Swapping residues in a nanobody against a PepSY domain-containing protein

The target is a PepSY domain-containing protein from Alphaproteobacteria.

Target sequence: MLAADEHDDVLKAIKRGELMSYAKIKRIAESKLNGVVVGQQLRRTNRGWQYDLRIRRKDGKVLVAIVDARTGRIVATR

Starting nanobody, numbered sequentially along the chain: DVQLVESGGGLVQPGGSLRLSCAYSGSVSNLVILDWYRQAPGKERELVAGITAGDGGYADSTNYADSVKGRFTISRDSAKNTVYLQMNSLKPEDTAVYYCNALKLGETGGRNYWGQGTQVTVSS

Here is the predicted structure of the unmutated complex.
Amino acid sequence: MLAADEHDDVLKAIKRGELMSYAKIKRIAESKLNGVVVGQQLRRTNRGWQYDLRIRRKDGKVLVAIVDARTGRIVATR
Amino acid sequence: DVQLVESGGGLVQPGGSLRLSCAYSGSVSNLVILDWYRQAPGKERELVAGITAGDGGYADSTNYADSVKGRFTISRDSAKNTVYLQMNSLKPEDTAVYYCNALKLGETGGRNYWGQGTQVTVSS
């Protein structure tokens, strides 16, 4: 969970178009990875804001997708 | 449905340049990601460069694989429904079939569309 001042910063960034909304990021990731997001965490990194998405695939396995919060790009999977 | 057609591939010497085009047509509203992928013989398809469409009048954003940063440039001409990949300083390692990909979002999910590919060969 983000701190209150971090939450406000994220909302302002989304409003300015600097970050993609979570709803859109979720739909992109689920479509690209053919799975369902079952958990998410937004975190600040040296490269900017990133989501760690836990995605359950149809075989029941869960992977973690690292997603750039500005662009919606999947930058890594574990 | 969305149709994607790549063009601009060919044979080029190392250090040369090519510009690939991807014309997209059909039901083209709500295309949120436009990507170039490539696949070399015996290897898996890999992302080369992509555009994420901006929302609500915000600018598009671009992304590149580390192996092509500084050499390749992706761009879009929305009036022509075309995505370009300018490839400079080409290396033999860039030899591959290049594919255009588009992600169209619906209300609850999305659909990927792929072109048929265009061959790029970098050889002396």
């Amino acid at each position: 969970m983000l701190a209150a001042d971090e939450h406000d910063d994220v909302l302002k960034a989304i409003k300015r178009g600097e970050l993609m909304s979570y709803a859109k990021i979720k739909r992109i990731a689920e479509s690209k990875l053919n799975g369902v997001v079952v958990g998410q965490q937004l975190r600040r990194t040296n490269r900017g804001w990133q989501y760690d998405l836990r995605i359950r695939r149809k075989d029941g396995k869960v992977l973690v997708a690292i997603v750039d919060a500005r662009t919606g790009r999947i930058v890594a999977t574990r | 449905d969305v149709q994607l057609v790549e063009s601009g591939g060919g044979l080029v010497q190392p250090g040369g340049s090519l510009r690939l085009s991807c014309a997209y047509s059909g039901s083209v509203s709500n295309l949120v990601i436009l990507d170039w992928y490539r696949q070399a013989p015996g290897k898996e398809r890999e992302l080369v460069a992509g555009i994420t469409a901006g929302d609500g009048g915000y600018a598009d954003s671009t992304n590149y694989a580390d192996s092509v940063k500084g050499r390749f440039t992706i761009s879009r001409d929305s009036a022509k429904n075309t995505v370009y990949l300018q490839m400079n300083s080409l290396k033999p390692e860039d030899t591959a079939v290049y594919y255009c990909n588009a992600l169209k979002l619906g209300e609850t999910g999305g659909r990927n569309y792929w072109g048929q590919g265009t061959q790029v060969t970098v050889s002396s």

Every structure and outcome here was computed, with each swap's effect judged from a predicted complex rather than measured.

The first variant was E107→D + T108→S, at two CDR3 residues that only grazed target R27. The prediction was essentially unchanged, so the starting design remained the incumbent. Both new side chains still just brushed R27, suggesting that these positions contributed little.

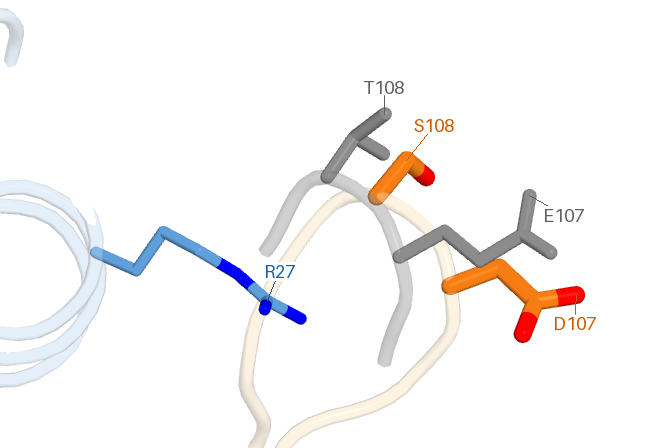
E107→D + T108→S beside target R27, with old side chains gray, new ones orange and target residues blue. These views use one predicted model apiece and draw its polar contacts as dashes; the text goes by what most predictions agree on, which may be fewer bonds.

T52→V + Y58→G changed CDR2, where T52 hydrogen-bonded to the backbone of target T71 and Y58 lay against target R16 and G17. This was a predicted loss, and the nanobody could not be placed reliably. Valine lacks threonine's hydroxyl and glycine removes the whole aromatic ring, so either could have been responsible.

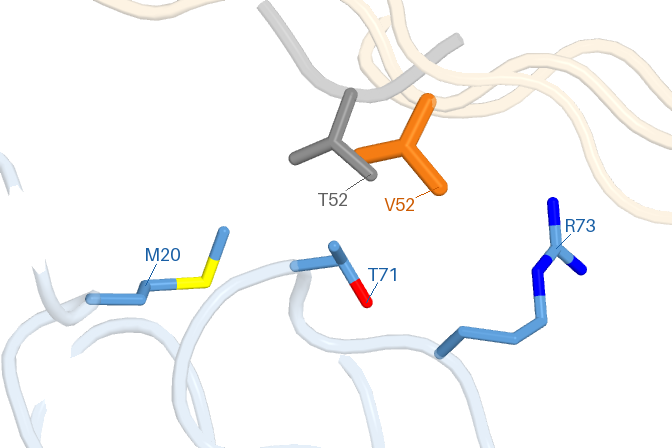
T52→V with target M20, T71 and R73.

G110→A added a methyl to a CDR3 glycine whose backbone hydrogen-bonded to target S31. The swap was computed to be unfavorable and left the binding mode uncertain. The loop may need a backbone shape that glycine adopts easily, or may have no room for a side chain.

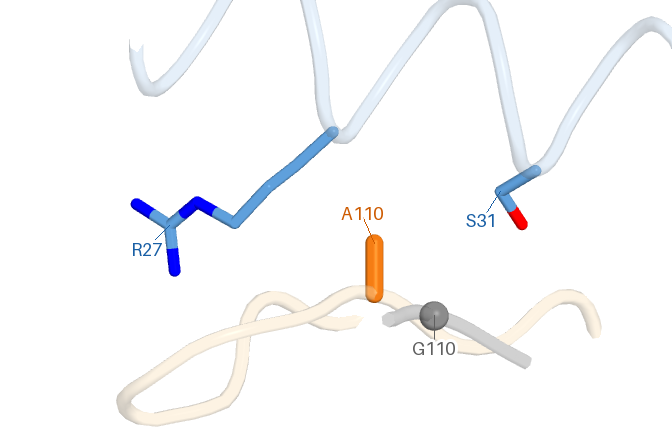
G110→A with target R27 and S31.

Next came I33→Q + G106→N. In CDR1, I33 rested against target I28, while G106 in CDR3 made a backbone hydrogen bond to target R27. The pair brought a large predicted gain and became the incumbent. N106 kept the backbone bond, and Q33 now lay along target R73. Nanobody I51 gained a backbone hydrogen bond to R73, and nanobody Y58 traded target R16 for E18. A polar glutamine plausibly suits the arginine's surroundings, though neither swap was tested alone.

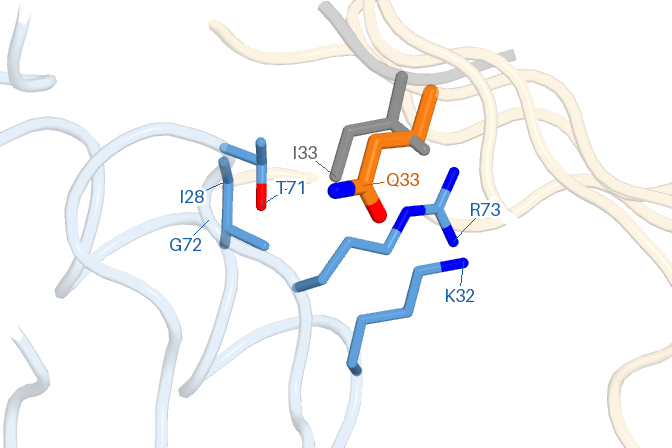
I33→Q with target I28, K32, T71, G72 and R73.

L105→P replaced a CDR3 leucine nestled against target K24, R27 and I28. It was predicted to destabilize the complex severely, and no dependable docking emerged. Proline would cover less of that helix surface, and it also constrains the backbone right beside nanobody residue 106's hydrogen bond.

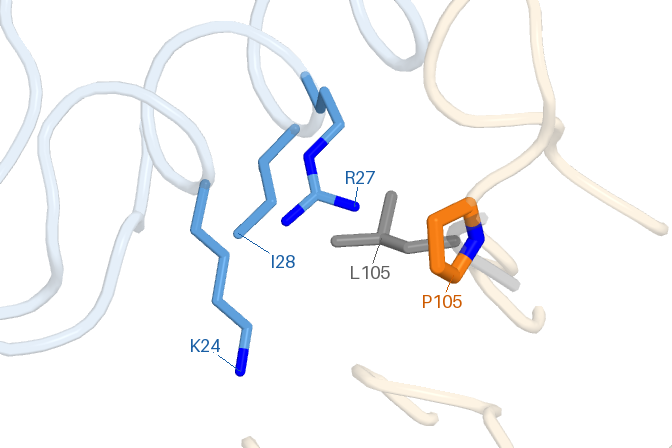
L105→P, overlaid on the earlier pose, with target K24, R27 and I28.

In L34→S + D35→E, the leucine had only skimmed target R73, whereas the aspartate formed salt bridges with both target K32 and R73. The variant was expected to be a much weaker binder, with no trustworthy placement. Glutamate keeps the charge but may be too long for the double bridge. Position 34 usually points into a nanobody's core, so serine could also have loosened the fold.

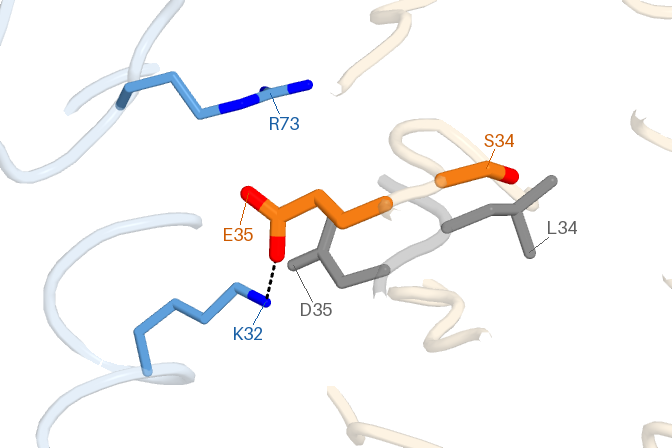
L34→S + D35→E with target K32 and R73.

G50→A + L105→F enlarged a CDR2 glycine at the edge of target R73 and the leucine lying on target K24, R27 and I28. A large predicted loss followed, and the interface became uncertain. A rigid ring may not fit where leucine did, or the added methyl may have crowded R73.

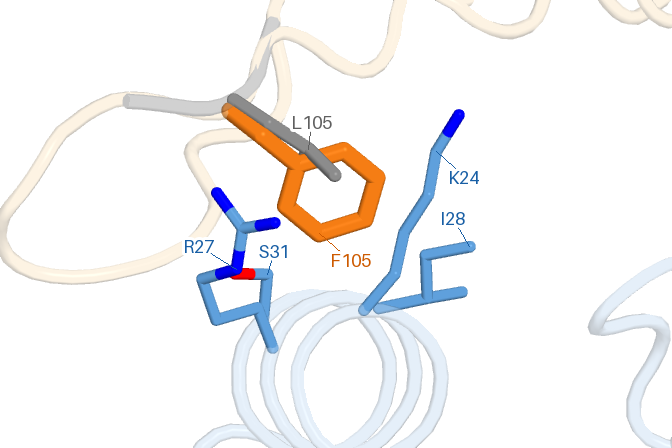
L105→F, overlaid on the earlier pose, with target K24, R27, I28 and S31.

G50→R changed only that glycine, with its marginal contact to target R73. It was computed to be highly unfavorable and yielded no convincing complex. Arginine would bring bulk and positive charge close to target K32 and R73. Both swaps tried here would fit a shortage of space.

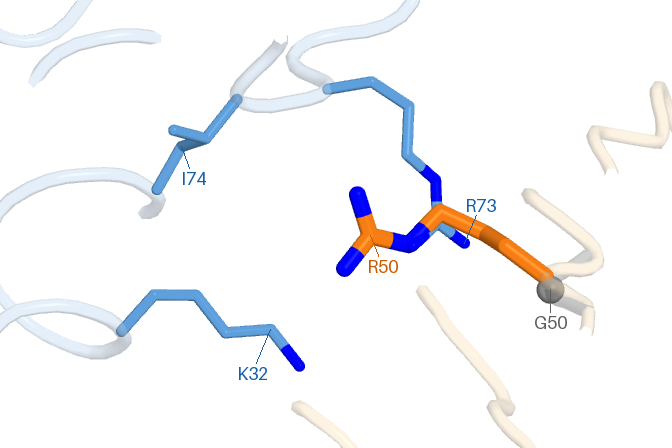
G50→R, overlaid on the earlier pose, with target K32, R73 and I74.

L31→I + N106→S + N112→Q combined three conservative swaps. L31 in CDR1 had no consistent target contact, N106 bonded through its backbone to target R27, and N112 in CDR3 hydrogen-bonded to the backbone of target S31. Together they were predicted to stabilize the complex, and all three were carried forward. I31 stayed clear of the target and S106 kept the backbone bond. Q112 lay against target K32 and bonded to the backbones of both S31 and K32, while nanobody framework residue Y37 gained a hydrogen bond to K32. Glutamine's extra reach is a plausible explanation, but it was not isolated.

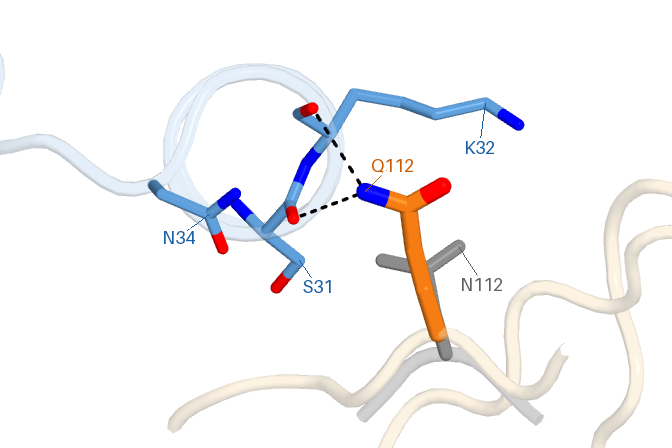
N112→Q with target S31, K32 and N34.

R111→K altered a CDR3 residue in glancing contact with target S31. The swap was computed to be neutral and was not kept. Lysine preserved both the charge and the faint contact. Far away, nanobody Y58 gained a hydrogen bond to the backbone of target G17, without evident benefit.

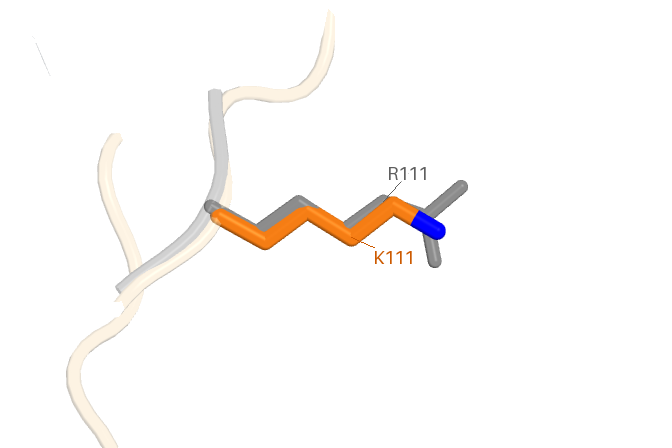
R111→K, with no target residue near enough to draw.

I51→L + G56→R + G109→L came next. I51 bonded through its backbone to target R73, G56 in CDR2 had no regular partner, and G109 in CDR3 brushed target R27 and S31. With no predicted gain or loss, the incumbent stayed. L51 kept its bond, L109 only grazed R27, and R56 reached target R16 and hydrogen-bonded to the backbone of target I14. Nanobody V32 settled against target I28 and Q33 bonded to the backbone of target T71, but Q112 lost its bond to the K32 backbone. Extra contacts did not guarantee a better prediction.

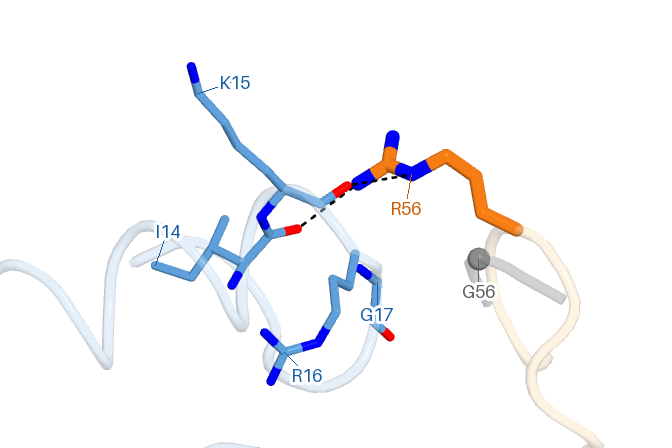
G56→R with target I14, K15, R16 and G17.

G56→S + Q112→Y changed the same unengaged glycine and the glutamine that held target S31 and K32. This variant was expected to be a far weaker binder, and its position on the target was unresolved. Since position 56 had tolerated arginine in another combination, tyrosine is the likelier cause, perhaps too bulky to reproduce the amide's hydrogen bonds.

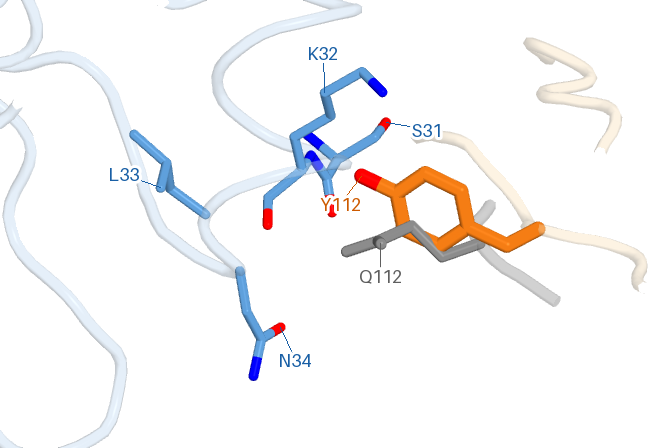
Q112→Y with target S31, K32, L33 and N34.

V32→W enlarged a CDR1 valine that lightly touched target K24 and I28. The predicted loss was large. Tryptophan did lie against K24, but nanobody Q112 lost its bond to the target K32 backbone. The big ring may have nudged the nanobody out of its fit along the helix, though the contacts explain little of so large a drop.

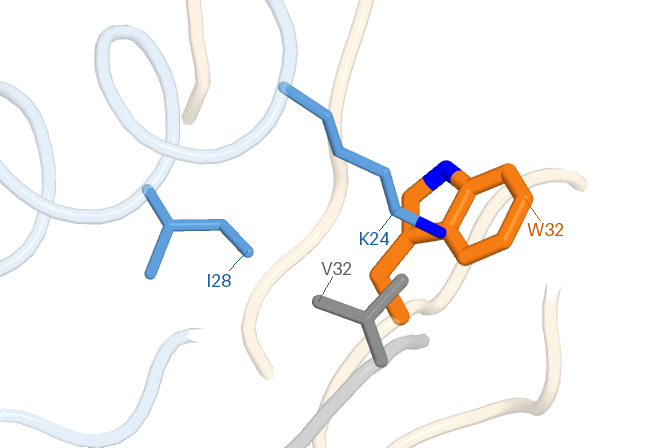
V32→W with target K24 and I28.

G109→L + G110→R replaced neighboring glycines, the first skimming target R27 and S31 and the second backbone-bonded to S31. The pair was predicted to destabilize the complex greatly, leaving no reliable arrangement. L109 had already appeared in a neutral variant, which points toward position 110, where even alanine had been unfavorable.

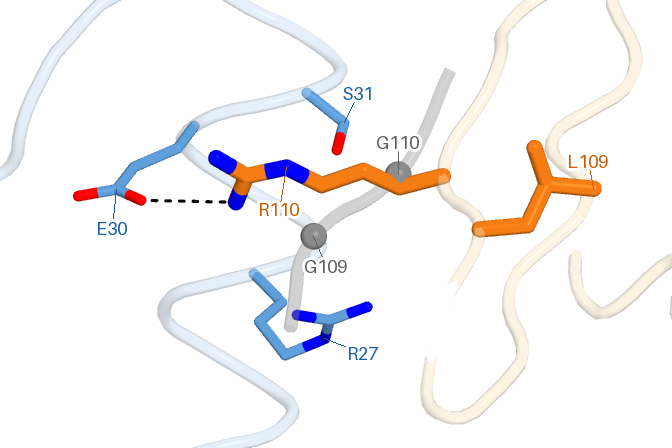
G109→L + G110→R with target R27, E30 and S31.

In N101→T + G110→H, the CDR3 asparagine had hydrogen-bonded to target K32 and the glycine to target S31. The variant was computed to be strongly unfavorable and could not be docked with certainty. Threonine may fall short of the lysine, and histidine may distort the loop, but this pairing could not separate the two.

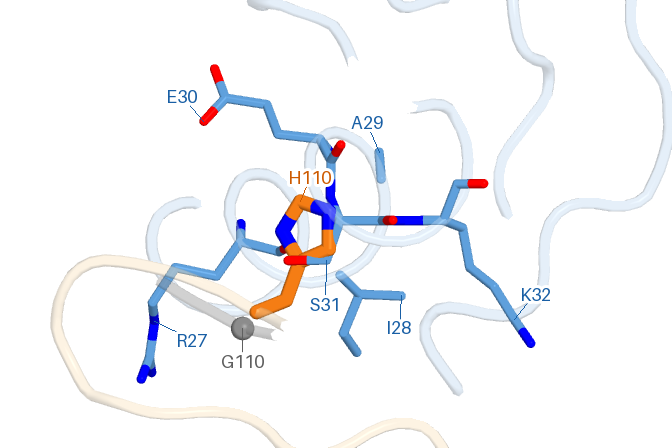
G110→H, overlaid on the earlier pose, with target R27 through K32.

V32→I + L105→M kept both positions hydrophobic. V32 sat at the fringe of target K24 and I28, and L105 fitted against those two and R27. The result was a large predicted loss, with an ill-defined interface. Either swap could be responsible, since isoleucine adds bulk where tryptophan had been unfavorable, and flexible methionine lacks leucine's branched shape.

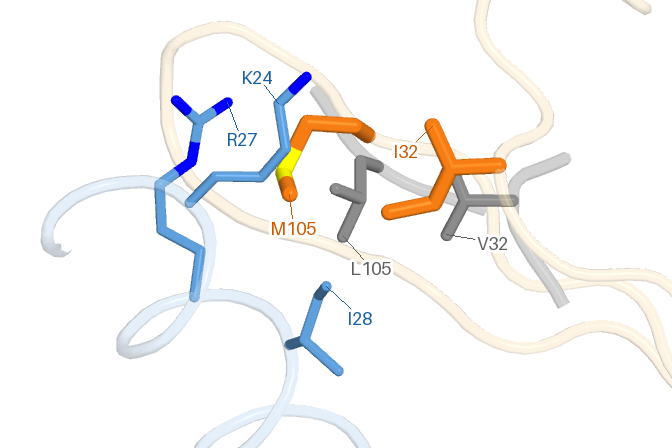
V32→I + L105→M with target K24, R27 and I28.

G110→H was then tried alone, at the glycine backbone-bonded to target S31. It was expected to be a much weaker binder, again without a credible placement. Histidine was therefore enough to account for the earlier loss with N101→T, leaving threonine's own effect unknown. Every replacement at 110 was consistent with a need for glycine.

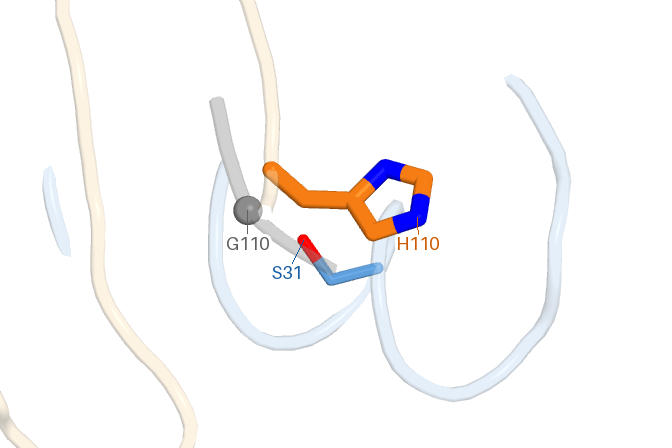
G110→H with target S31.

G54→L put a side chain on a CDR2 residue with no lasting target contact. It gave a large predicted gain and became the incumbent. Leucine rested on target T71, nanobody V32 closed onto target I28, and Y58 hydrogen-bonded to target E18, although Q112 gave up its bond to the K32 backbone. The leucine probably covered unused surface on the target loop and may also have steadied CDR2.

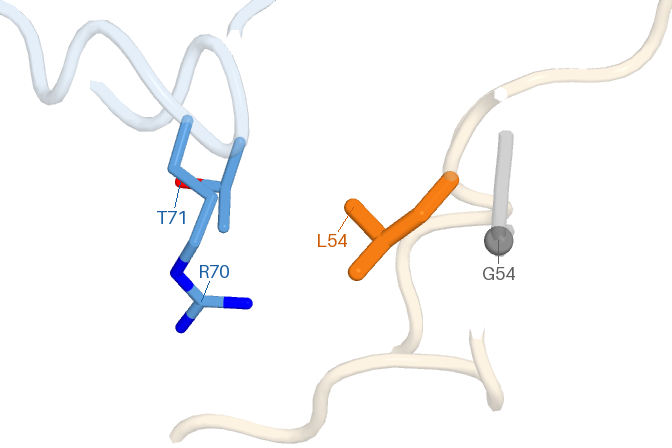
G54→L with target R70 and T71.

Q33→W + L34→D + D55→Q changed the glutamine lying along target R73, the leucine just touching it, and a CDR2 aspartate salt-bridged to target K24. The combination was predicted to destabilize the complex substantially and was dropped. W33 contacted target I28, K32, G72 and R73 and bonded to the T71 backbone, while D34 still only grazed R73. Nanobody L54 reached target R70, and Q112 bonded to K32. However, Q55 lay against target G17 with the salt bridge gone, and nanobody V32, Y58 and L103 lost their holds on target I28, E18 and K32, respectively. The missing bridge, a crowding tryptophan or a charge in the nanobody's core could each have contributed.

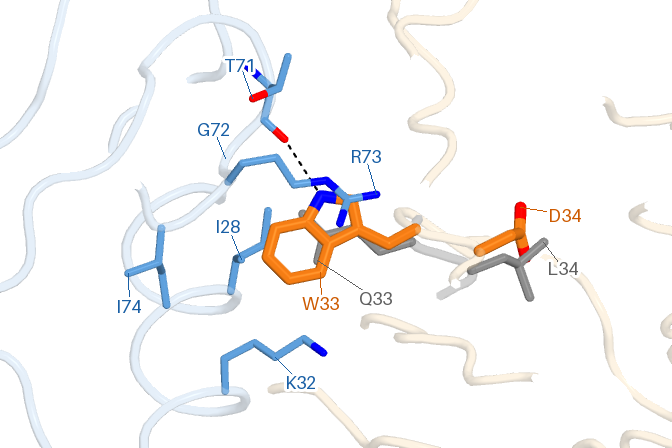
Q33→W + L34→D with target I28, K32, T71, G72, R73 and I74.

The best design overall carried L31→I + I33→Q + G54→L + N106→S + N112→Q. It was expected to be a much stronger binder than the start, with a confidently modelled interface.

Final sequence: DVQLVESGGGLVQPGGSLRLSCAYSGSVSNIVQLDWYRQAPGKERELVAGITALDGGYADSTNYADSVKGRFTISRDSAKNTVYLQMNSLKPEDTAVYYCNALKLSETGGRQYWGQGTQVTVSS

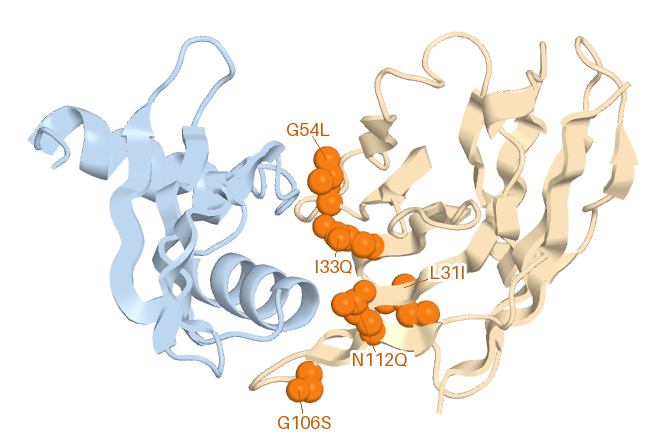
The whole final complex, with the target pale blue, the nanobody pale orange and side chains that differ from the start as orange spheres.

The predictions favor a binder that meets this target's positive charges with acidic and polar side chains. That means nanobody D35 bridging target K32 and R73, D55 pairing with K24, Y37 and N101 hydrogen-bonding to K32, and Q33, T52, N63 and the I51 backbone surrounding R73. Along the target helix, they favor moderately sized aliphatic residues, namely V32, L103 and L105 around target I28, with backbone bonds from 106 to R27 and from 110 to S31, and glutamine at 112. On the target loops, they favor leucine at 54 against T71 and tyrosine at 58 against G17 and E18.

Nanobody positions 107, 108, 109 and 111 tolerated some change without predicted benefit. The predictions argue against any side chain at 110, added bulk at 32 or 50, and replacing L105. More tentatively, because those swaps came in combinations, they also disfavor disturbing L34, D35 or D55, or putting an aromatic ring at 33 or 112.